# Design review of a minibinder against a Bacillota acyl-CoA hydrolase

A cysteine, the only one in the binding site, sits on a strand of this acyl-CoA hydrolase from Bacillota. The chain beyond it mixes hydrophobic and charged side chains, and a helix and an aromatic loop lie nearby.

Target sequence: MMKDTITFRYRMSDRDVFYGGGVVNGARSITLMEDAAKRLMAKTFGNTGRCVEVKKVRLYTPCFAGDYMEYIAGIRKQEGNKVLIEVRSFKIIEVPTDPPYPSSIDVLENPPLSTVVQFWYEY

Starting binder, 76 residues: NEFTFEVNMSRENAEEKLKEIIEELKKLMKSGSKKADFYEIIKINVLLAVAQIFLDGNKEVEKAFEDLEEFVKKVQ

Modelled complex:
């Protein structure tokens, strides 16, 4: 039974921003999610493996500089030496769009899902 | 609000998929960006990142990222 997961948090900074409106670069997000998948492979199988297919990408809500994200990777299924890994990202702290004070932040009680990616990995 | 697309990209088909992504990028850039869809820009950015997984160091991928970045800079 596969019960291992990888969870980590990352604060999006101005260096992660794509020019178009301050939105975080999707390529940066994919890199972080691939890192989570490789860590899960290493933890579970002793081998980072290699990505052989990217199956699905869902974007529910974008993230912006100043947002704190949480990435959770888990195994959806395994077919021999091929492992389907799903990585989910959540927005756990965000900068308000219309803050009552310049330094305001929101701590989200039920963090919304931001992005889901499914990777097939081989080991 | 859900922005979902199916990706069937692997090492074997990544170069053909890249050609498709670049054609979509050219269409976006040709539109003059007056009504460029925020989600279309993000989609192309993500698809290039996926292509880069399989085509690490590919100069066409690198150029496409640069073209997209320049386009986004112009629409601001």
């Amino acid at each position: 039974m596969m019960k291992d997961t990888i969870t980590f948090r990352y604060r999006m900074s101005d260096r992660d921003v794509f020019y178009g409106g301050g939105v975080v670069n999707g390529a940066r997000s994919i890199t972080l999610m691939e890192d989570a998948a490789k860590r899960l492979m290493a933890k579970t199988f002793g081998n980072t493996g290699r990505c052989v297919e990217v199956k699905k990408v869902r974007l529910y809500t974008p993230c912006f500089a100043g947002d704190y994200m949480e990435y959770i990777a888990g195994i959806r299924k395994q077919e021999g030496n091929k492992v389907l890994i799903e990585v989910r990202s959540f927005k756990i702290i965000e900068v308000p769009t219309d803050p009552p004070y310049p330094s305001s932040i929101d701590v989200l009680e039920n963090p919304p899902l931001s992005t889901v990616v499914q990777f097939w990995y081989e080991y | 609000n859900e922005f979902t697309f199916e990706v069937n990209m692997s090492r074997e088909n990544a170069e053909e998929k890249l050609k498709e992504i670049i054609e979509e990028l050219k269409k976006l850039m040709k539109s003059g960006s007056k009504k460029a869809d925020f989600y279309e820009i993000i989609k192309i950015n993500v698809l290039l990142a996926v292509a880069q997984i399989f085509l690490d160091g590919n100069k066409e991928v690198e150029k496409a990222f640069e073209d997209l970045e320049e386009f986004v800079k112009k629409v601001q």

All structures and binding changes here are computed predictions, not measurements. Each trial mutates the parent, the best binder so far, and mutated positions always belong to the binder.

1. The first trial changes F to K at position 38 in helix 2 and E to M at position 69 in helix 3. F38 rests on target V23, while E69 has no steady partner. Predicted affinity is about the same, and the parent stays. K38 reaches target Y19 and M69 meets target F18, so the new loop contacts may simply offset those lost.

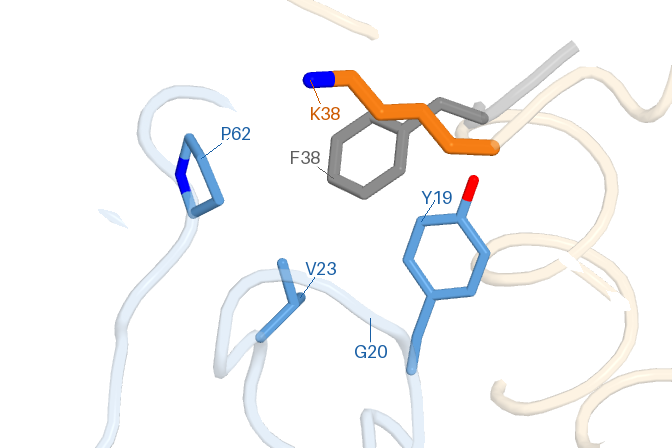
F to K at position 38 near target Y19 and V23, with the old side chain gray, the new one orange and target residues blue. The close-ups each come from a single predicted structure, whose polar contacts are dashed; the text goes by what most predictions agree on, which may be fewer bonds.

2. The mutations are E to Q at position 2 in the opening loop and F to K at position 54 in helix 2. E2 forms a salt bridge with target R58, and F54 covers target C51 through V54. The variant ranks worse and is dropped. Q2 moves to target Y60, while K54 touches target V52 and hydrogen-bonds to the C51 backbone. Losing either the salt bridge or the ring's broad coverage could account for this.

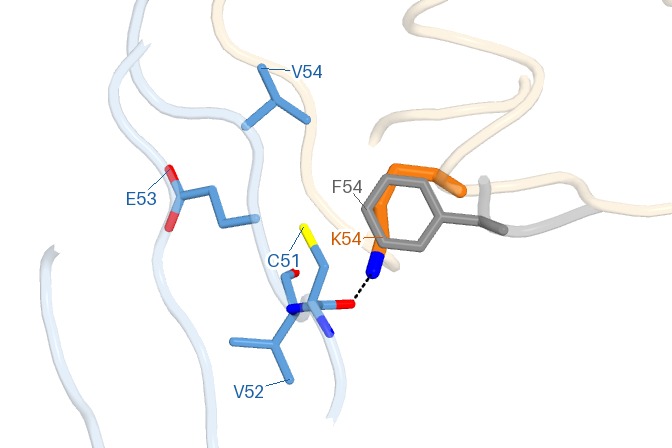
F to K at position 54, with target C51 through V54.

3. This trial combines R to V at position 11, A to W at 49, I to V at 53 and Q to L at 76. On the target, R11 grazes V52, A49 contacts A27 and I30, I53 contacts E34 and C51, and Q76 meets Y19. The set is expected to hurt and is not kept. W49 adds target E34, F119 and a hydrogen bond to T31, but V53 retains only target C51. V11 still grazes target V52, and L76 shifts to target G21. Despite its added contacts, tryptophan may be too bulky between the helices.

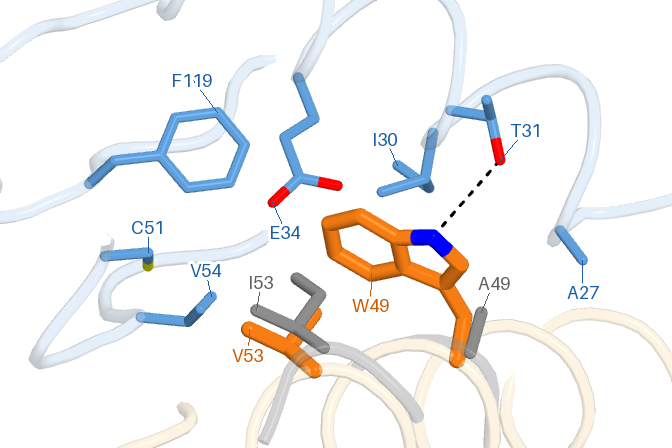
A to W at position 49 and I to V at 53, with target A27, I30, T31, E34 and C51.

4. The binder's strand takes F to I at position 3 and E to D at position 6. F3 meets target L59 through both backbone and side chain, and E6 brushes target K55 and K56. The ranking is essentially unchanged, so the parent stands. I3 keeps only the backbone hydrogen bond, which suggests that the ring is dispensable here.

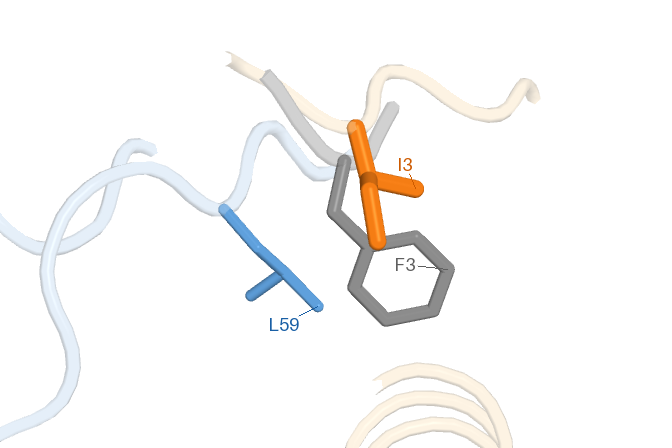
F to I at position 3, beside target L59.

5. Next come F to R at position 3 and T to E at position 4, whose original side chains lie against target L59 and R58 respectively. Predicted affinity is higher, and this becomes the parent. R3 holds only the backbone bond to target L59, while E4 forms salt bridges with target K56 and R58. An acid between these basic residues is the likeliest source of the gain, though neither mutation is tested alone.

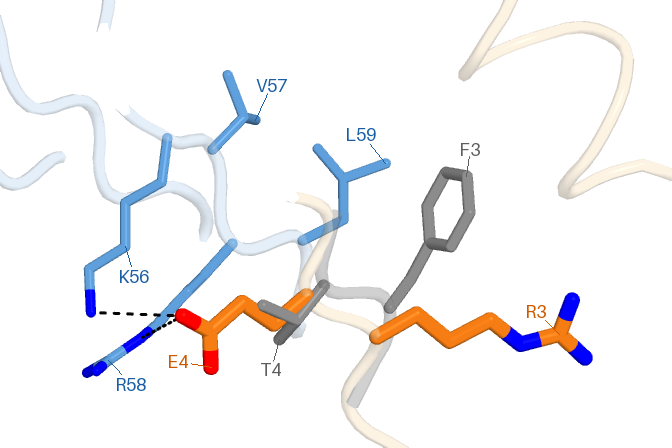
F to R at position 3 and T to E at 4, with target K56 through L59.

6. The mutations are N to Y at position 1, I to Q at 41, N to W at 45 and Q to R at 76. N45, in helix 2, touches target F18 and hydrogen-bonds to the backbone of G26 and A27. N1 skims target L59 and Y60, I41 skims target F18, and Q76 meets target Y19. The combination is expected to reduce affinity and is discarded. W45 lies against target F18 and N25 without the hydrogen bonds, Q41 loses contact, and the termini keep their partners. A small amide probably suits this exposed backbone better than an indole.

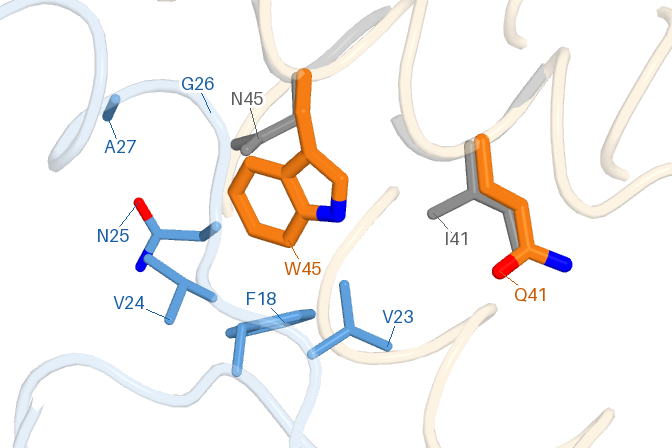
N to W at position 45 and I to Q at 41, with target F18, N25, G26 and A27.

7. The loop after the binder's strand takes N to D at position 8 and S to K at position 10. N8 pairs with the backbone of target V54 and K55, and S10 touches target E53. Predicted affinity hardly moves, and the parent is retained. Those contacts persist, with D8 now near the like charge of target E53, a repulsion that K10 may offset.

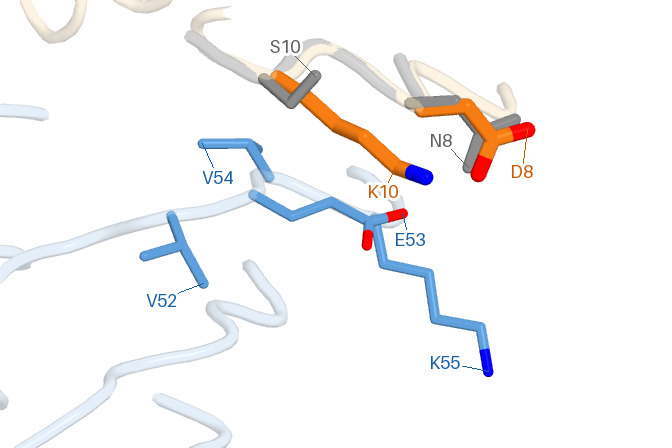
N to D at position 8 and S to K at 10, with target V52 through K55.

8. This trial pairs F to I at position 5 with A to G at position 49. F5 bonds to the backbone of target V57 and leans on V57 and L59, while A49 sits against target A27 and I30. The pair ranks better and is carried forward. I5 keeps the backbone bond and the L59 contact, and G49 only grazes the target helix. Binder E4, V7 and R11 gain packing with target K56, K55 and R50 respectively, so the smaller residues may let the binder settle closer.

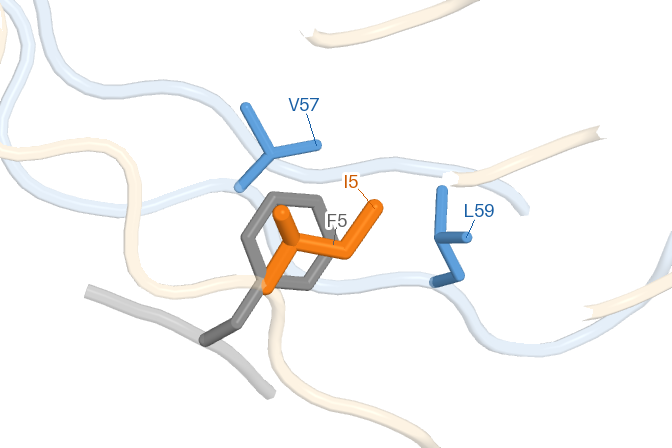
F to I at position 5, with target V57 and L59.

9. The mutations are E to V at position 2, R to F at 3, N to G at 8 and S to T at 10. E2 touches target Y60 and S10 touches target E53, while R3 and N8 make backbone bonds to the target. Together they are expected to enhance affinity, giving a new parent. V2 adds target R58, F3 regains side-chain contact with target L59, and G8 and T10 preserve the existing contacts. More hydrophobic packing along the strand plausibly helps, but the credit cannot be divided.

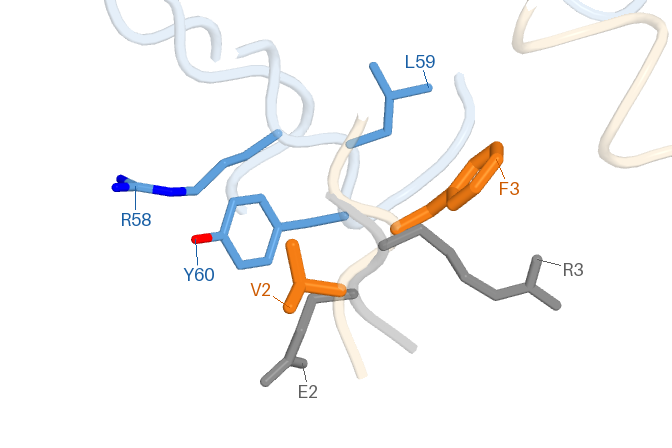
R to F at position 3 and E to V at 2, with target R58, L59 and Y60.

10. Here the changes are V to I at position 2, M to H at 9, T to H at 10 and F to I at 65. On the target, V2 contacts R58 and Y60, M9 the V54 backbone, T10 the side of E53, and F65, from helix 3, A27. Predicted affinity is far lower, and the parent stays. I2 keeps only target Y60 and I65 has no steady contact, while the histidines retain their partners. These losses hardly explain so large a drop, and poorer packing within the binder may contribute.

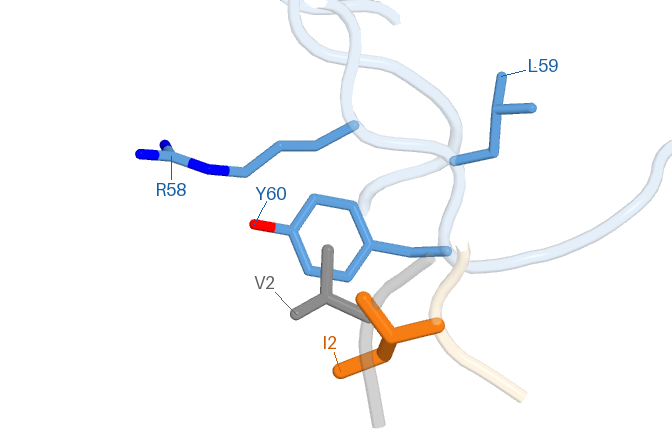
V to I at position 2, with target R58, L59 and Y60.

11. This trial makes F to V at position 3, R to Y at 11, F to E at 54 and V to Y at 72. R11, in helix 1, lies against target R50 and bonds to the backbone of C51 and V52. F3 touches target L59, F54 covers target C51 through V54, and V72 meets target Y19. The variant ranks far worse and is rejected. E54 touches only target C51, and Y11 contacts target R50 and V52 without the hydrogen bonds. V3 keeps its contacts and Y72 moves to target F18. A charge on a largely hydrophobic patch and the lost bonds are both likely costs.

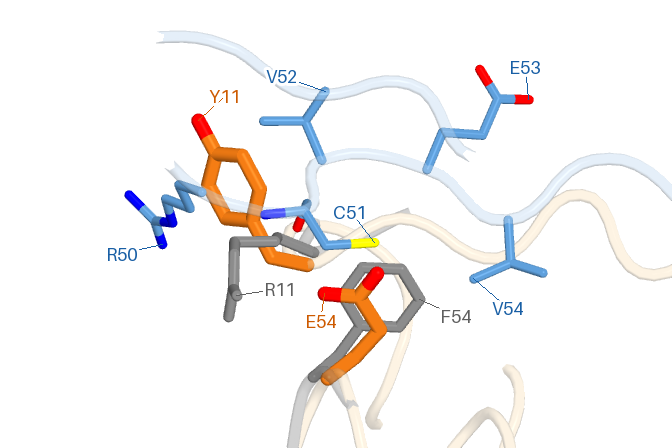
F to E at position 54 and R to Y at 11, with target R50 through V54.

12. The mutations are G to V at position 8, R to I at 11, I to K at 53 and F to K at 65. G8 and R11 bond to the target backbone, I53 contacts target E34, C51 and F119, and F65 meets target A27. They are expected to hurt greatly and are not kept. K53 forms a salt bridge with target E34 but leaves F119, V8 and I11 lose the backbone bonds, and K65 disengages. The new charge pair apparently cannot repay such widespread losses.

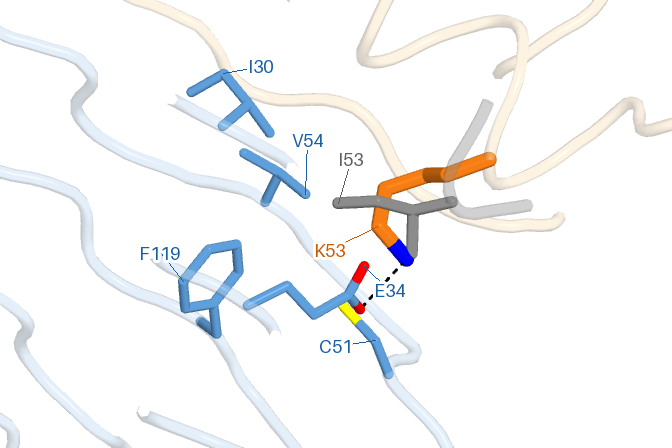
I to K at position 53, with target E34, C51, V54 and F119.

13. I to H at position 53 comes with V to Y at position 72. I53 sits among target E34, C51 and F119, and V72 rests on target Y19. Predicted affinity is lower, leaving the parent in place. H53 hydrogen-bonds to target E34 but loses F119, while Y72 stays on target Y19. The site around position 53 seems to prefer hydrophobic packing to polar pairing, although the tyrosine may share the cost.

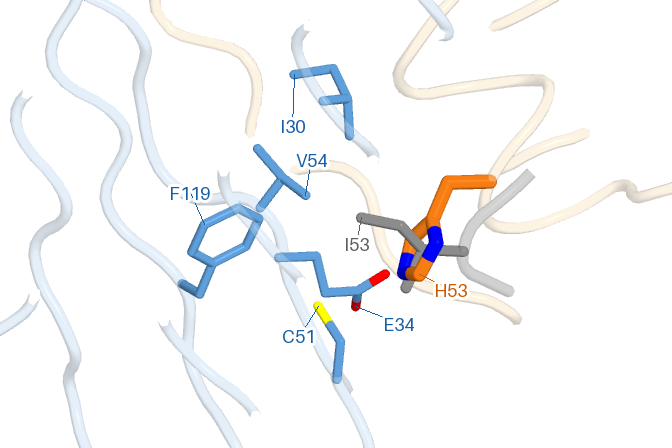
I to H at position 53, with target E34, C51 and F119.

14. The changes are E to P at position 6, E to L at 40, Q to K at 52 and E to N at 69. E6 has a salt bridge with target K56, E40 has no steady partner, and Q52 and E69 brush target T31 and F18 respectively. The variant ranks about level with the parent, which stays. P6 gives up the salt bridge and the others make little or no contact, suggesting that this bridge contributes little.

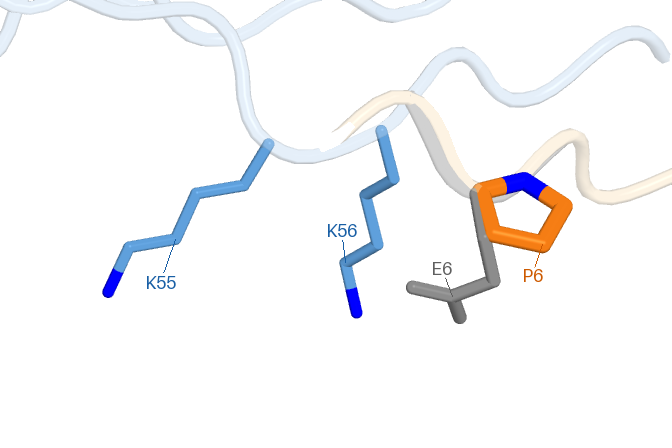
E to P at position 6, with target K55 and K56.

15. This trial joins I to S at position 5 with F to W at position 54. The I5 side chain touches target L59, and F54 spans target C51 through V54. The pair is expected to reduce affinity and is dropped. W54 keeps that coverage and adds a hydrogen bond to the target C51 backbone, while S5 retains only its backbone bond to target V57. Lost packing at position 5 is the simpler explanation, though tryptophan's bulk could also matter.

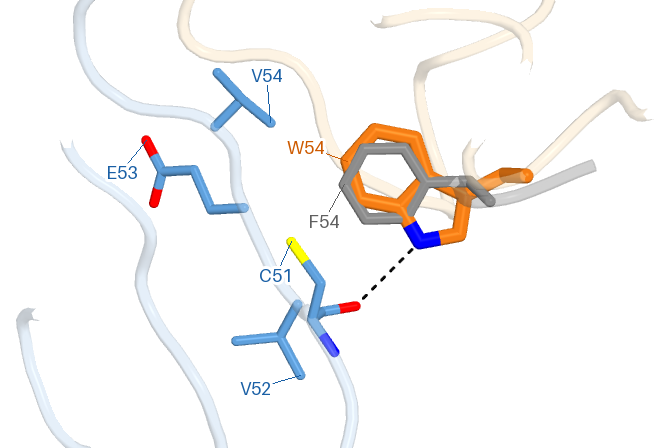
F to W at position 54, with target C51 through V54.

16. The binder's C-terminal end takes V to I at position 72 and Q to T at position 76. V72 contacts target Y19 and Q76 contacts target G20. No real change in affinity is predicted, and the parent remains. I72 shifts to target F18 and T76 only skims target Y19, so this edge appears tolerant of modest changes.

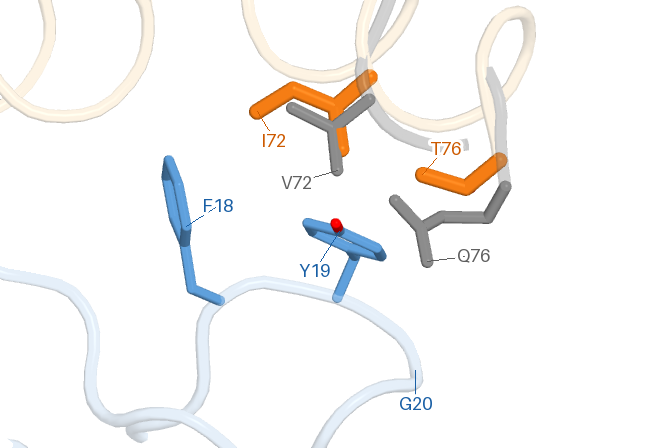
V to I at position 72 and Q to T at 76, with target F18, Y19 and G20.

17. The mutations are I to Y at position 5, N to F at 45, Q to H at 52 and E to I at 69. N45 hydrogen-bonds to target N25 and the backbone of G26 and A27. I5 engages target V57 and L59, while Q52 and E69 graze target T31 and F18. Predicted affinity is much lower, and the set is discarded. F45 lies on target F18, N25 and G26 with no hydrogen bonds. Y5 keeps its partners, H52 loses contact and I69 rests on target F18. As in trial 6, losing the asparagine's bonds is a likely cause, though it is not isolated.

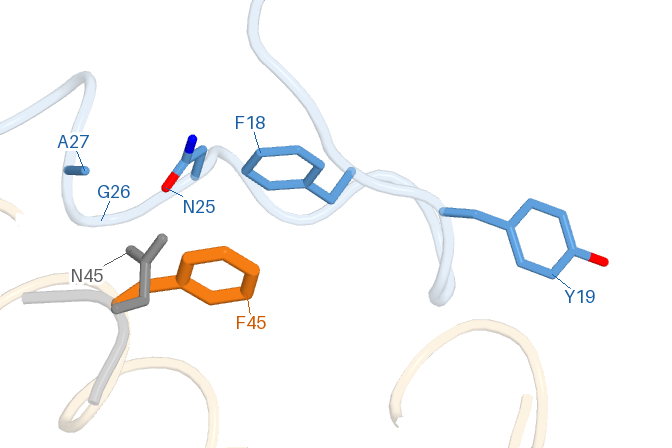
N to F at position 45, with target F18, N25, G26 and A27.

18. F to E at position 3 is paired with V to N at position 50 in helix 2. F3 lies on target L59, and V50 contacts target I30 and V54. The variant ranks worse, and the parent is kept. E3 holds only the backbone bond, and N50 loses target I30. Since trials 4 and 5 tolerate losing the ring at position 3, an amide between hydrophobic residues is the stronger suspect, although the new negative charge may contribute.

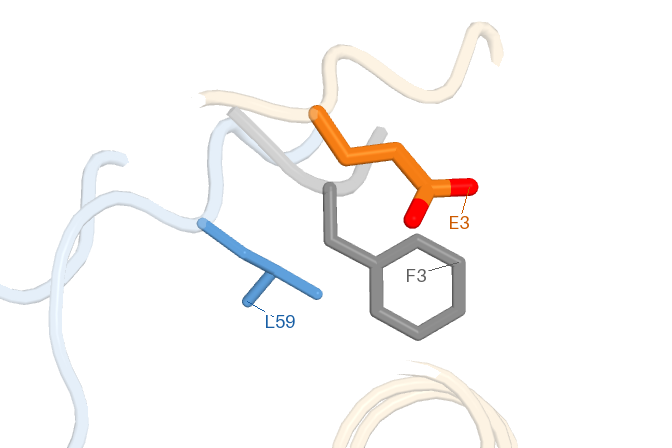
F to E at position 3, beside target L59.

The best design is the one from trial 9, which builds on trials 5 and 8. It ranks far better than the start, and its interface is predicted with confidence. It carries E to V at position 2, T to E at 4, F to I at 5, N to G at 8, S to T at 10 and A to G at 49, with position 3 back at F.

Final sequence: NVFEIEVGMTRENAEEKLKEIIEELKKLMKSGSKKADFYEIIKINVLLGVAQIFLDGNKEVEKAFEDLEEFVKKVQ

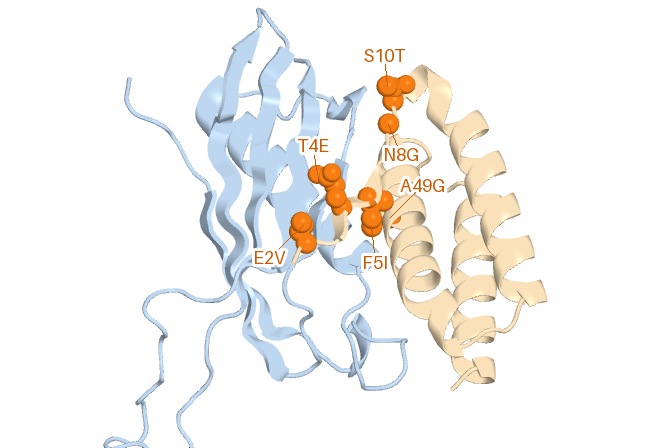
The final complex, with the target pale blue, the binder pale orange and side chains that differ from the start as orange spheres.

The predictions favor a binder whose residues 3 to 11 run along target C51 to L59, held by backbone hydrogen bonds. On that stretch they favor an acid at position 4 between target K56 and R58, and moderately sized hydrophobic residues at 2 and 5. Glycine at 8 and arginine at 11 preserve the backbone pairing, while positions 3 and 6 look more forgiving.

In the binder's helices, the favored residues are asparagine at 45 for the backbone of target G26 and A27, a very small residue at 49, and hydrophobic V50, I53 and F54 over target I30, C51, V54 and F119, with binder F65 on target A27. Because every trial combines mutations, these preferences are inferences. The predictions argue against aromatics at 45, bulk at 49, and polar or charged residues at 50, 53 and 54, even where they add a hydrogen bond or salt bridge.